Q: The starting design is a 68-residue minibinder against a bacterial SGNH hydrolase-type esterase domain-containing protein.

Target: MSRMILTALAALTLAAPAAAQTAPKETDSQRWTREWEERLHNDFAYLARYRDDNAKLSAPVAGQPRIVFMGDSITEGWVGKMPQFFVPGRIGRGISGQTTSQMLLRFRQDVIDLKPVVVQIMAGTNDIAGNTGPTTDAQVEGNIMSMVELAQAHGIRVILASIPPADHFPWKPGLATAPRIATLNAWLKDYAKRVGATYADYWSVLHVGDALRPDWGLDGVHPNAAGYAAMAPAADAAIKQALAKPQPRRMR

Starting binder: MTVPQMWFDYLMFYAEMQRQSMERAKRRRDGDDDDDDAEEDEEIDEAGDREFQELYRFLKEATEREQQ

Predicted structure:
């Protein structure tokens, strides 16, 4: 297999023959960016991403509590980098790059319809980065409140995860990240208490100062396998705490 | 292509790497694969991480040069 980076011309605008440069083909990374941009018009929430996987799920199995992990790239990467965490019943539904607006739009399809007993929501990184436009803290909080209200109305227990530490986003150089992460995490912790959700504090596990611990990350945002291994005890504790709570009262 | 566009392409590269890694892990869990496939998949994931970090360092240096 060719190196996956070779298509990103960024590794070096290789001194390709002049003919190749005068009629350049789209790199793989450029194609994936174009596909992302096309989805903003054609499938904003990326409903297609898990449609087939959802159709293949059997009914939940007694003794294997179904726990859905809703999130972005950090949730999506967890499955690949630490698959042993995803024992039967633990289902990853992260989509890289997604904001809370996008997550809310797919929440019924990718969480509620799966009939989990618990959902973990880890979200906000991409809102701060502005991936689908600028957001205020109130707007992000509102989207998270809407997802929690939907989950609880369907009898689903909620784990609210802190936004993981980052003192920069590589794709947004110069953007101040840590103050908004701190503000939103303080709100998440308080909101979880107010609504009877469990708070999973991955920020406290992963941080050095305002940054993701360097030897647990790839680029200051995305955990490596060691970073996920460090998160796992906190995740297991949060699952235990959430399962011990009474089921939220279902609404019609 | 500008440095900000190269950083977004970097993010999309990471996104696809994680999608592929997730799909490999799911196939092992479904019983299609054995222990040899798990070791091969781990090697692919580790090589991908190294390539990703090389791209990160390259773009960081390019960003710093442009800002000089």

How does it sit?

A: Every structure and outcome here is a computed prediction, not a laboratory measurement. The binder's first helix lays Phe8, Met12 and Phe13 against a target patch containing Trp32 and Trp36, and Trp7 and Leu11 against target Trp171. Its second helix covers target Leu218 and Asp219. Each step edits the running best, initially this design.

Q: Binder Met12 touches target Trp32, Thr33 and Trp36. Before I order M12E, does it hurt binding?

A: Yes, predicted binding suffers badly, and no reliable pose emerges. A charge probably sits poorly against these aromatic rings.

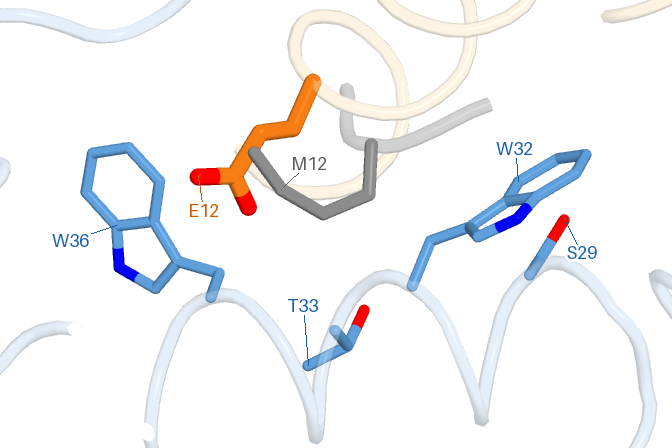
M12E overlaid on the earlier pose, with the old side chain gray, the new orange, and target Ser29, Trp32, Thr33 and Trp36 blue. These views use one predicted model apiece and draw its polar contacts as dashes; only those that persist from model to model count as bonds in the text.

Q: Binder Phe58, in the second helix, has no consistent target contact. Does F58H retain, exceed or fall short of the running best's binding?

A: It is predicted to fall short. Histidine finds no consistent partner either, so the contacts don't explain the drop.

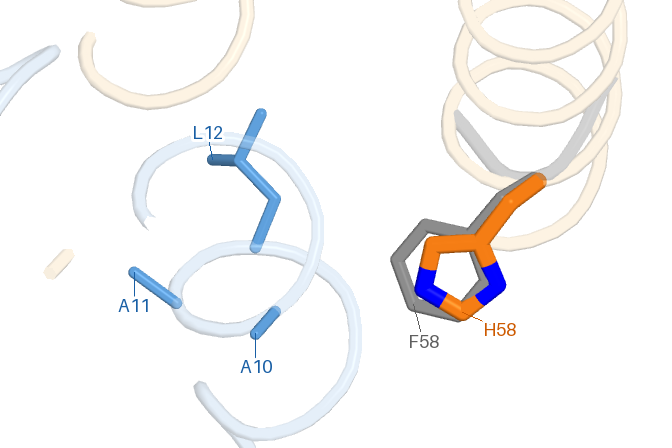
F58H with target Ala10, Ala11 and Leu12.

Q: Binder Asp9 touches target Ser29 and Gln30 and hydrogen-bonds to Thr33. Which way does binding move with D9L?

A: It stays about flat in the prediction, and the edit isn't kept. The pose shifts and leucine meets target Leu14 and Ser29, perhaps offsetting the lost bond.

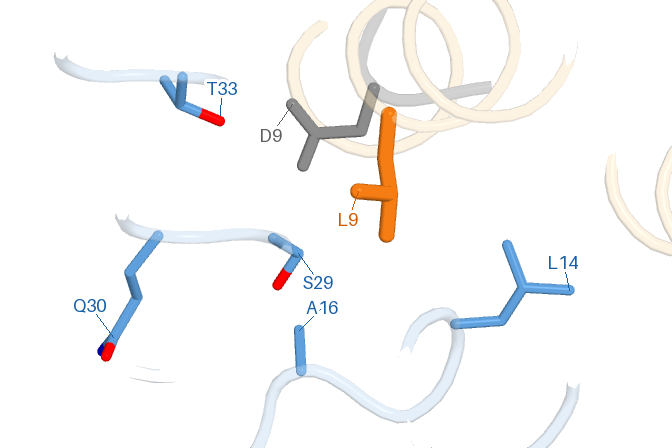
D9L with target Leu14, Ser29, Gln30 and Thr33.

Q: Binder Glu16 rests against target Trp32. Your verdict on E16N: tighter, looser or the same?

A: Looser, as modelled, although asparagine keeps that contact and adds a hydrogen bond to it. Glutamate's charge or reach may matter.

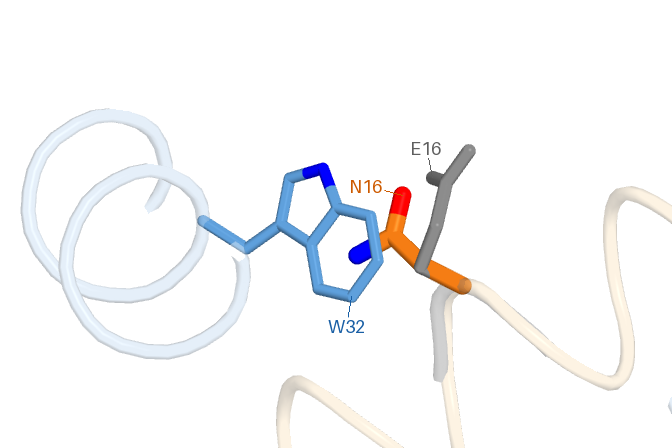
E16N with target Trp32.

Q: Binder Asp49, in the second helix, forms a salt bridge with target Lys81 and touches Leu218. Does D49Y favor or disfavor complex formation?

A: The complex is predicted to be strongly disfavored, with no dependable placement. Trading a charge pair for a bulky ring is the likely cost.

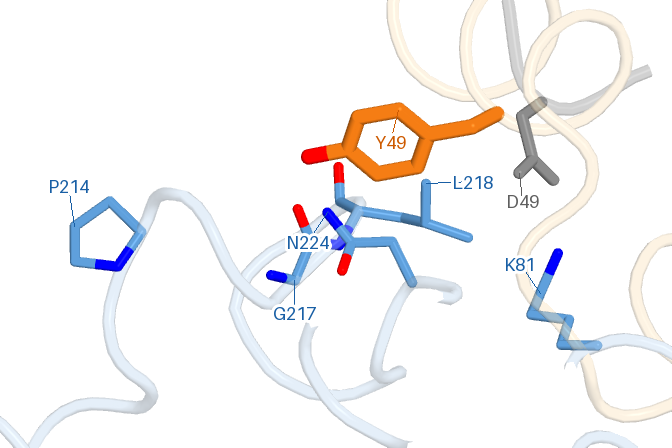
D49Y overlaid on the earlier pose, with target Lys81 and Leu218.

Q: Binder Leu11 lies against target Trp171. Before I order L11M, does it hurt binding?

A: No, it is predicted to help, and joins the running best. Methionine still meets Trp171, its flexible chain perhaps fitting the ring better. Binder Gln5 gains hydrogen bonds to target Ser29 and Thr33, and binder Phe8 reaches target Trp32, while binder Asp9 and Met12 release Thr33.

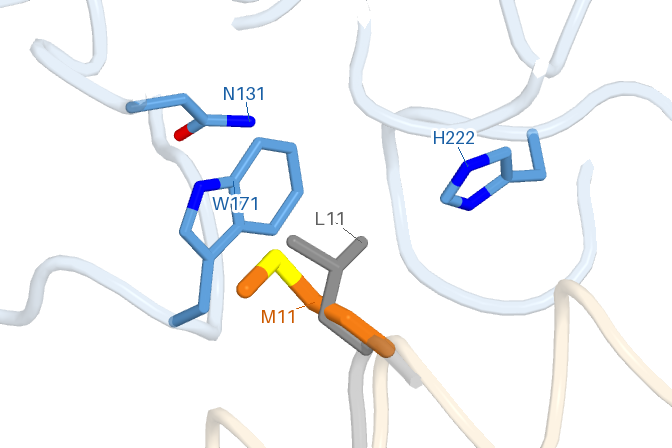
L11M with target Asn131, Trp171 and His222.

Q: Binder Arg19 lies along target Arg49. Does R19L retain, exceed or fall short of the running best?

A: Its computed binding falls short. Leucine only grazes Arg49, suggesting that arginine's length is useful despite the like charges.

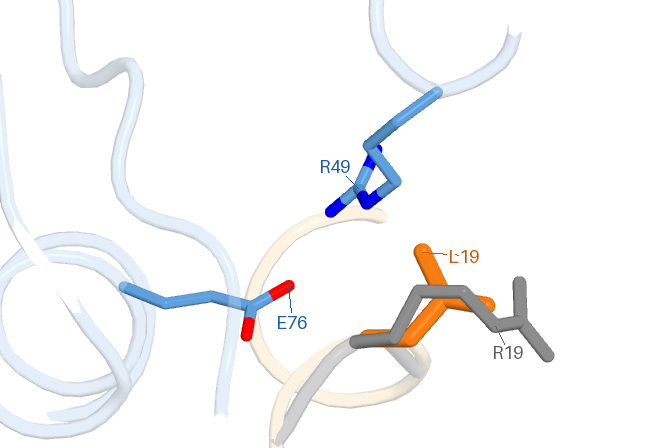
R19L with target Arg49 and Glu76.

Q: Binder Tyr10 touches target Pro170 and hydrogen-bonds to Asp219; binder Ala15 grazes target Ser96. Where does binding go with Y10F/A15I?

A: Sharply downward in the prediction, leaving the pose uncertain. The missing hydroxyl, crowding by isoleucine, or both could be responsible.

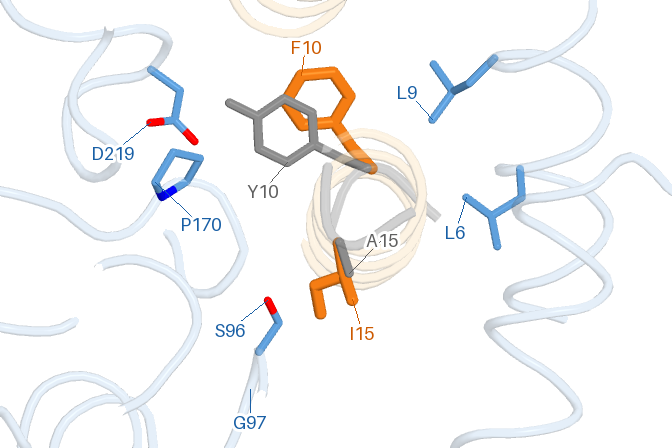
Y10F/A15I with target Ser96, Pro170 and Asp219.

Q: Binder Met12 now touches target Trp32 and Trp36, and binder Tyr14 touches target Leu218 and His222. Is M12K/Y14S tighter, looser or the same?

A: Much looser, as modelled. Lysine forms a salt bridge with target Glu37 but leaves Trp32, while serine scarcely reaches His222. Lost nonpolar contact at either position could explain it.

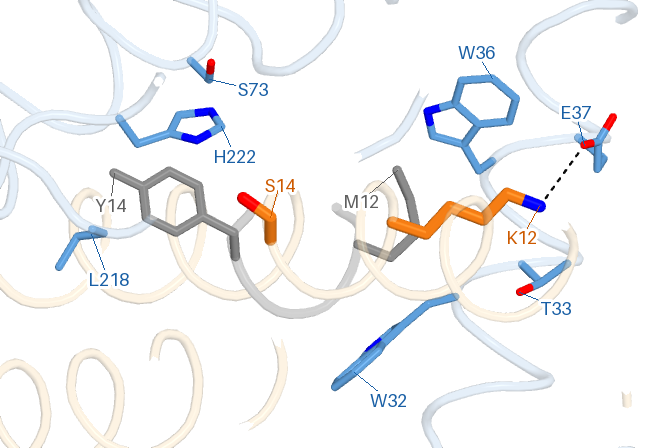
M12K/Y14S with target Trp32, Trp36, Glu37, Leu218 and His222.

Q: Binder Gln5 hydrogen-bonds to target Ser29 and Thr33; binder Phe13 touches target Ser2, Ile5 and Trp32. Is the complex favored or disfavored by Q5H/F13L?

A: Disfavored, the prediction says. Histidine holds no lasting contact, and leucine keeps only Trp32. Either loss may matter.

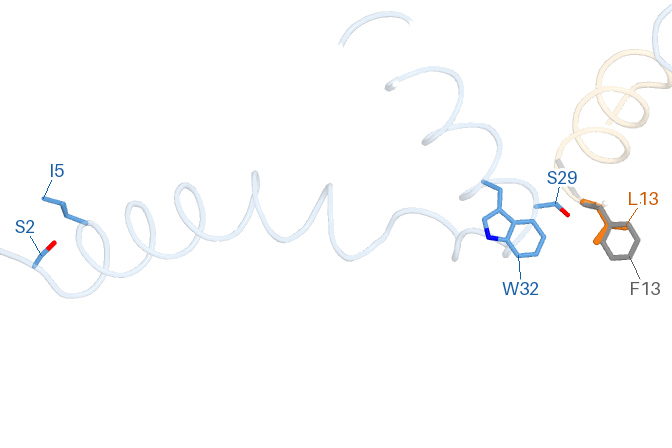
F13L with target Ser2, Ile5, Ser29 and Trp32.

Q: Binder Met11 meets target Trp171, and binder Gln18 meets target Gly77. Before M11Y/Q18Y goes on the order sheet, does it hurt?

A: Yes, expected binding suffers greatly, and the binder cannot be placed reliably. One or both rings may be too bulky.

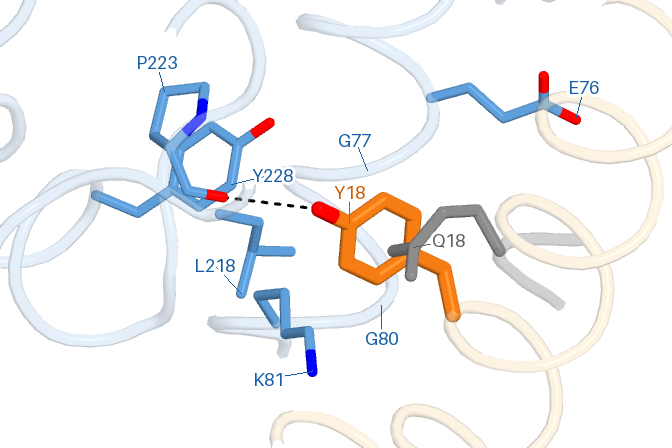
Q18Y with target Glu76, Gly77, Gly80 and Lys81.

Q: Binder Met22 rests on target Tyr50 and Val79. Does M22Q retain, exceed or fall short of the running best?

A: It roughly retains predicted binding and isn't adopted. Glutamine keeps Val79 and hydrogen-bonds to target Arg49 and the Glu76 backbone, plausibly compensating for losing Tyr50.

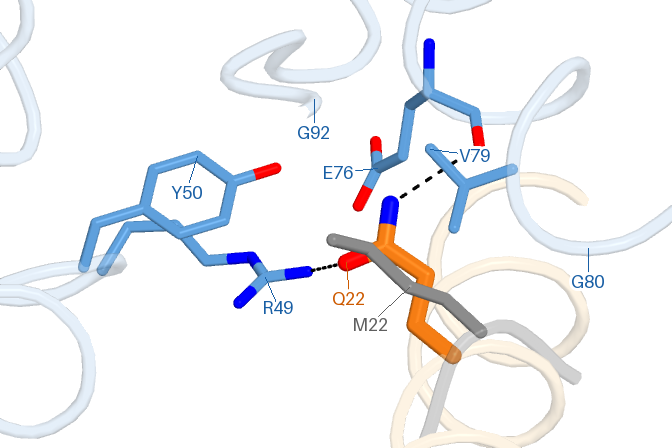
M22Q with target Arg49, Tyr50, Glu76 and Val79.

Q: Binder Tyr56, in the second helix, hydrogen-bonds to target His168 and touches Pro170 and Asp219. Which way does Y56H move binding?

A: Upward, as computed, so it joins L11M in the running best. Histidine loses the bond but keeps the other contacts, and binder Gln18 gains a hydrogen bond to the target's Gly77 backbone. The smaller ring may let the binder settle better.

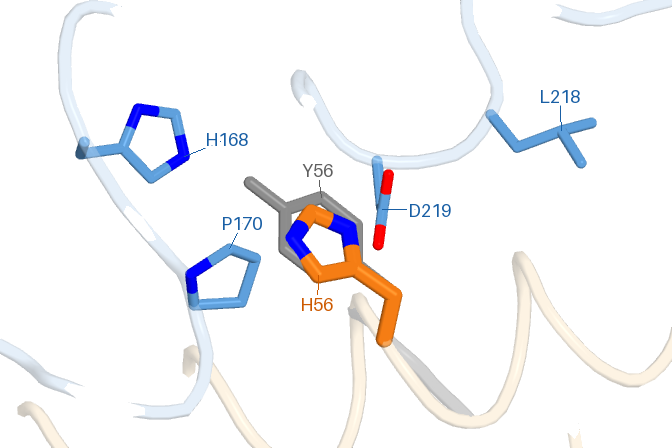
Y56H with target His168, Pro170 and Asp219.

Q: Binder Arg28, late in the first helix, just brushes target Pro83. Your verdict on R28V: tighter, looser or the same?

A: Far looser, by prediction. Valine has no regular target contact, and distant contacts around target Trp32 and Thr33 rearrange. The local contacts don't explain so large a drop.

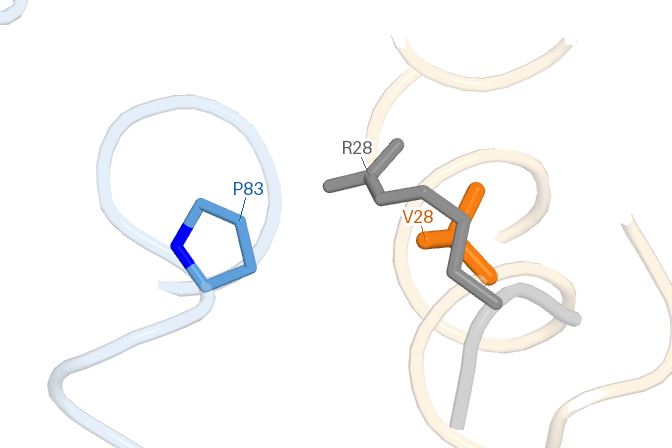
R28V with target Pro83.

Q: Binder Glu16 now forms a salt bridge with target Arg31 and hydrogen-bonds to Trp32. Does E16S favor or disfavor the complex?

A: It heavily disfavors the modelled complex, leaving no trustworthy pose. Like asparagine, serine is shorter and uncharged, which suggests that reaching Arg31 with a negative charge matters.

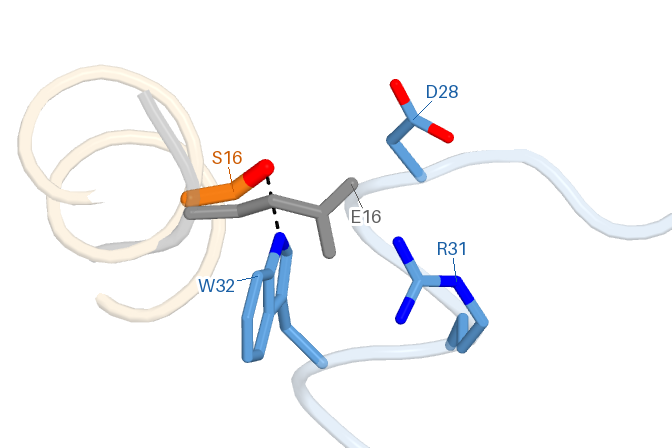
E16S with target Asp28, Arg31 and Trp32.

Q: Binder Asp9 now hydrogen-bonds to target Ser29 and touches Trp32; binder Gln53 touches target Leu218. Before I order D9Y/Q53L, does it hurt?

A: Yes, predicted binding suffers severely. Tyrosine touches Ser29 without the bond, leucine keeps Leu218, and binder Glu16 loses its salt bridge. Tyrosine may disturb the Trp32 patch, but neither edit is isolated.

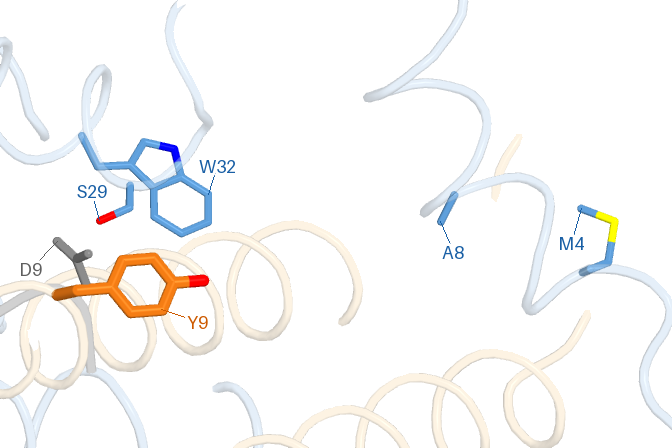
D9Y with target Met4, Ala8, Ser29 and Trp32.

Q: Binder Ala25 skims target Val79 and Pro83, and binder Gln53 still touches target Leu218. Does A25V/Q53M retain, exceed or fall short of the running best?

A: It exceeds it in predicted binding, and both edits are kept. Valine sits against Pro83 and methionine against Leu218. Better nonpolar contact is plausible, though neither edit can be credited alone.

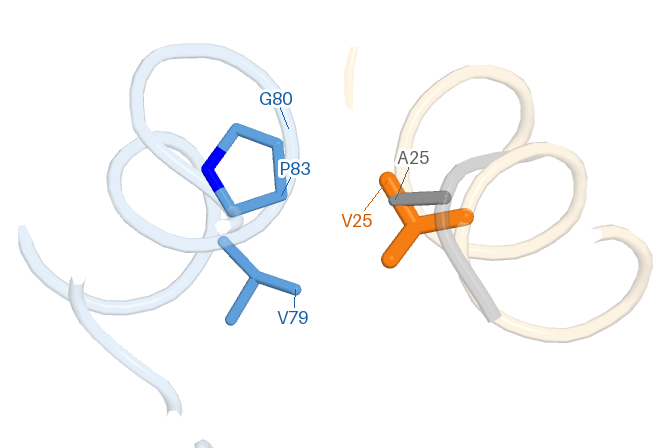
A25V with target Val79, Gly80 and Pro83.

Q: Which design is best overall?

A: The one carrying L11M/A25V/Q53M/Y56H, with a confidently modelled interface and far better predicted binding than the start.

Its sequence: MTVPQMWFDYMMFYAEMQRQSMERVKRRRDGDDDDDDAEEDEEIDEAGDREFMELHRFLKEATEREQQ

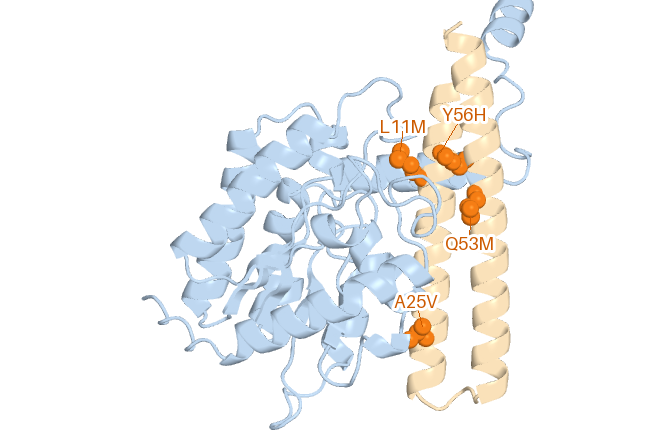
The final complex, with the target pale blue, the binder pale orange and the changed side chains as orange spheres.

Q: What does this target want from a binder?

A: The predictions favor aromatic or flexible nonpolar side chains against the target's tryptophans: binder Phe8, Met12 and Phe13 on Trp32, and binder Trp7 and Met11 on Trp171. They favor acidic binder Glu16 and Asp49 opposite target Arg31 and Lys81, and histidine over tyrosine at binder position 56. Binder Gln5, Tyr10 and Gln18 supply hydrogen bonds, while Tyr14 and Phe52 cover target Leu218. Nonpolar binder Val25 and Met53 are supported only as a pair.

On the binder, position 9 tolerates leucine and position 22 glutamine. The predictions argue against a charge at 12, short neutral residues at 16 and tyrosine at 49. They also favor keeping Arg19, Arg28 and Phe58, so having little target contact doesn't make a position safe to edit.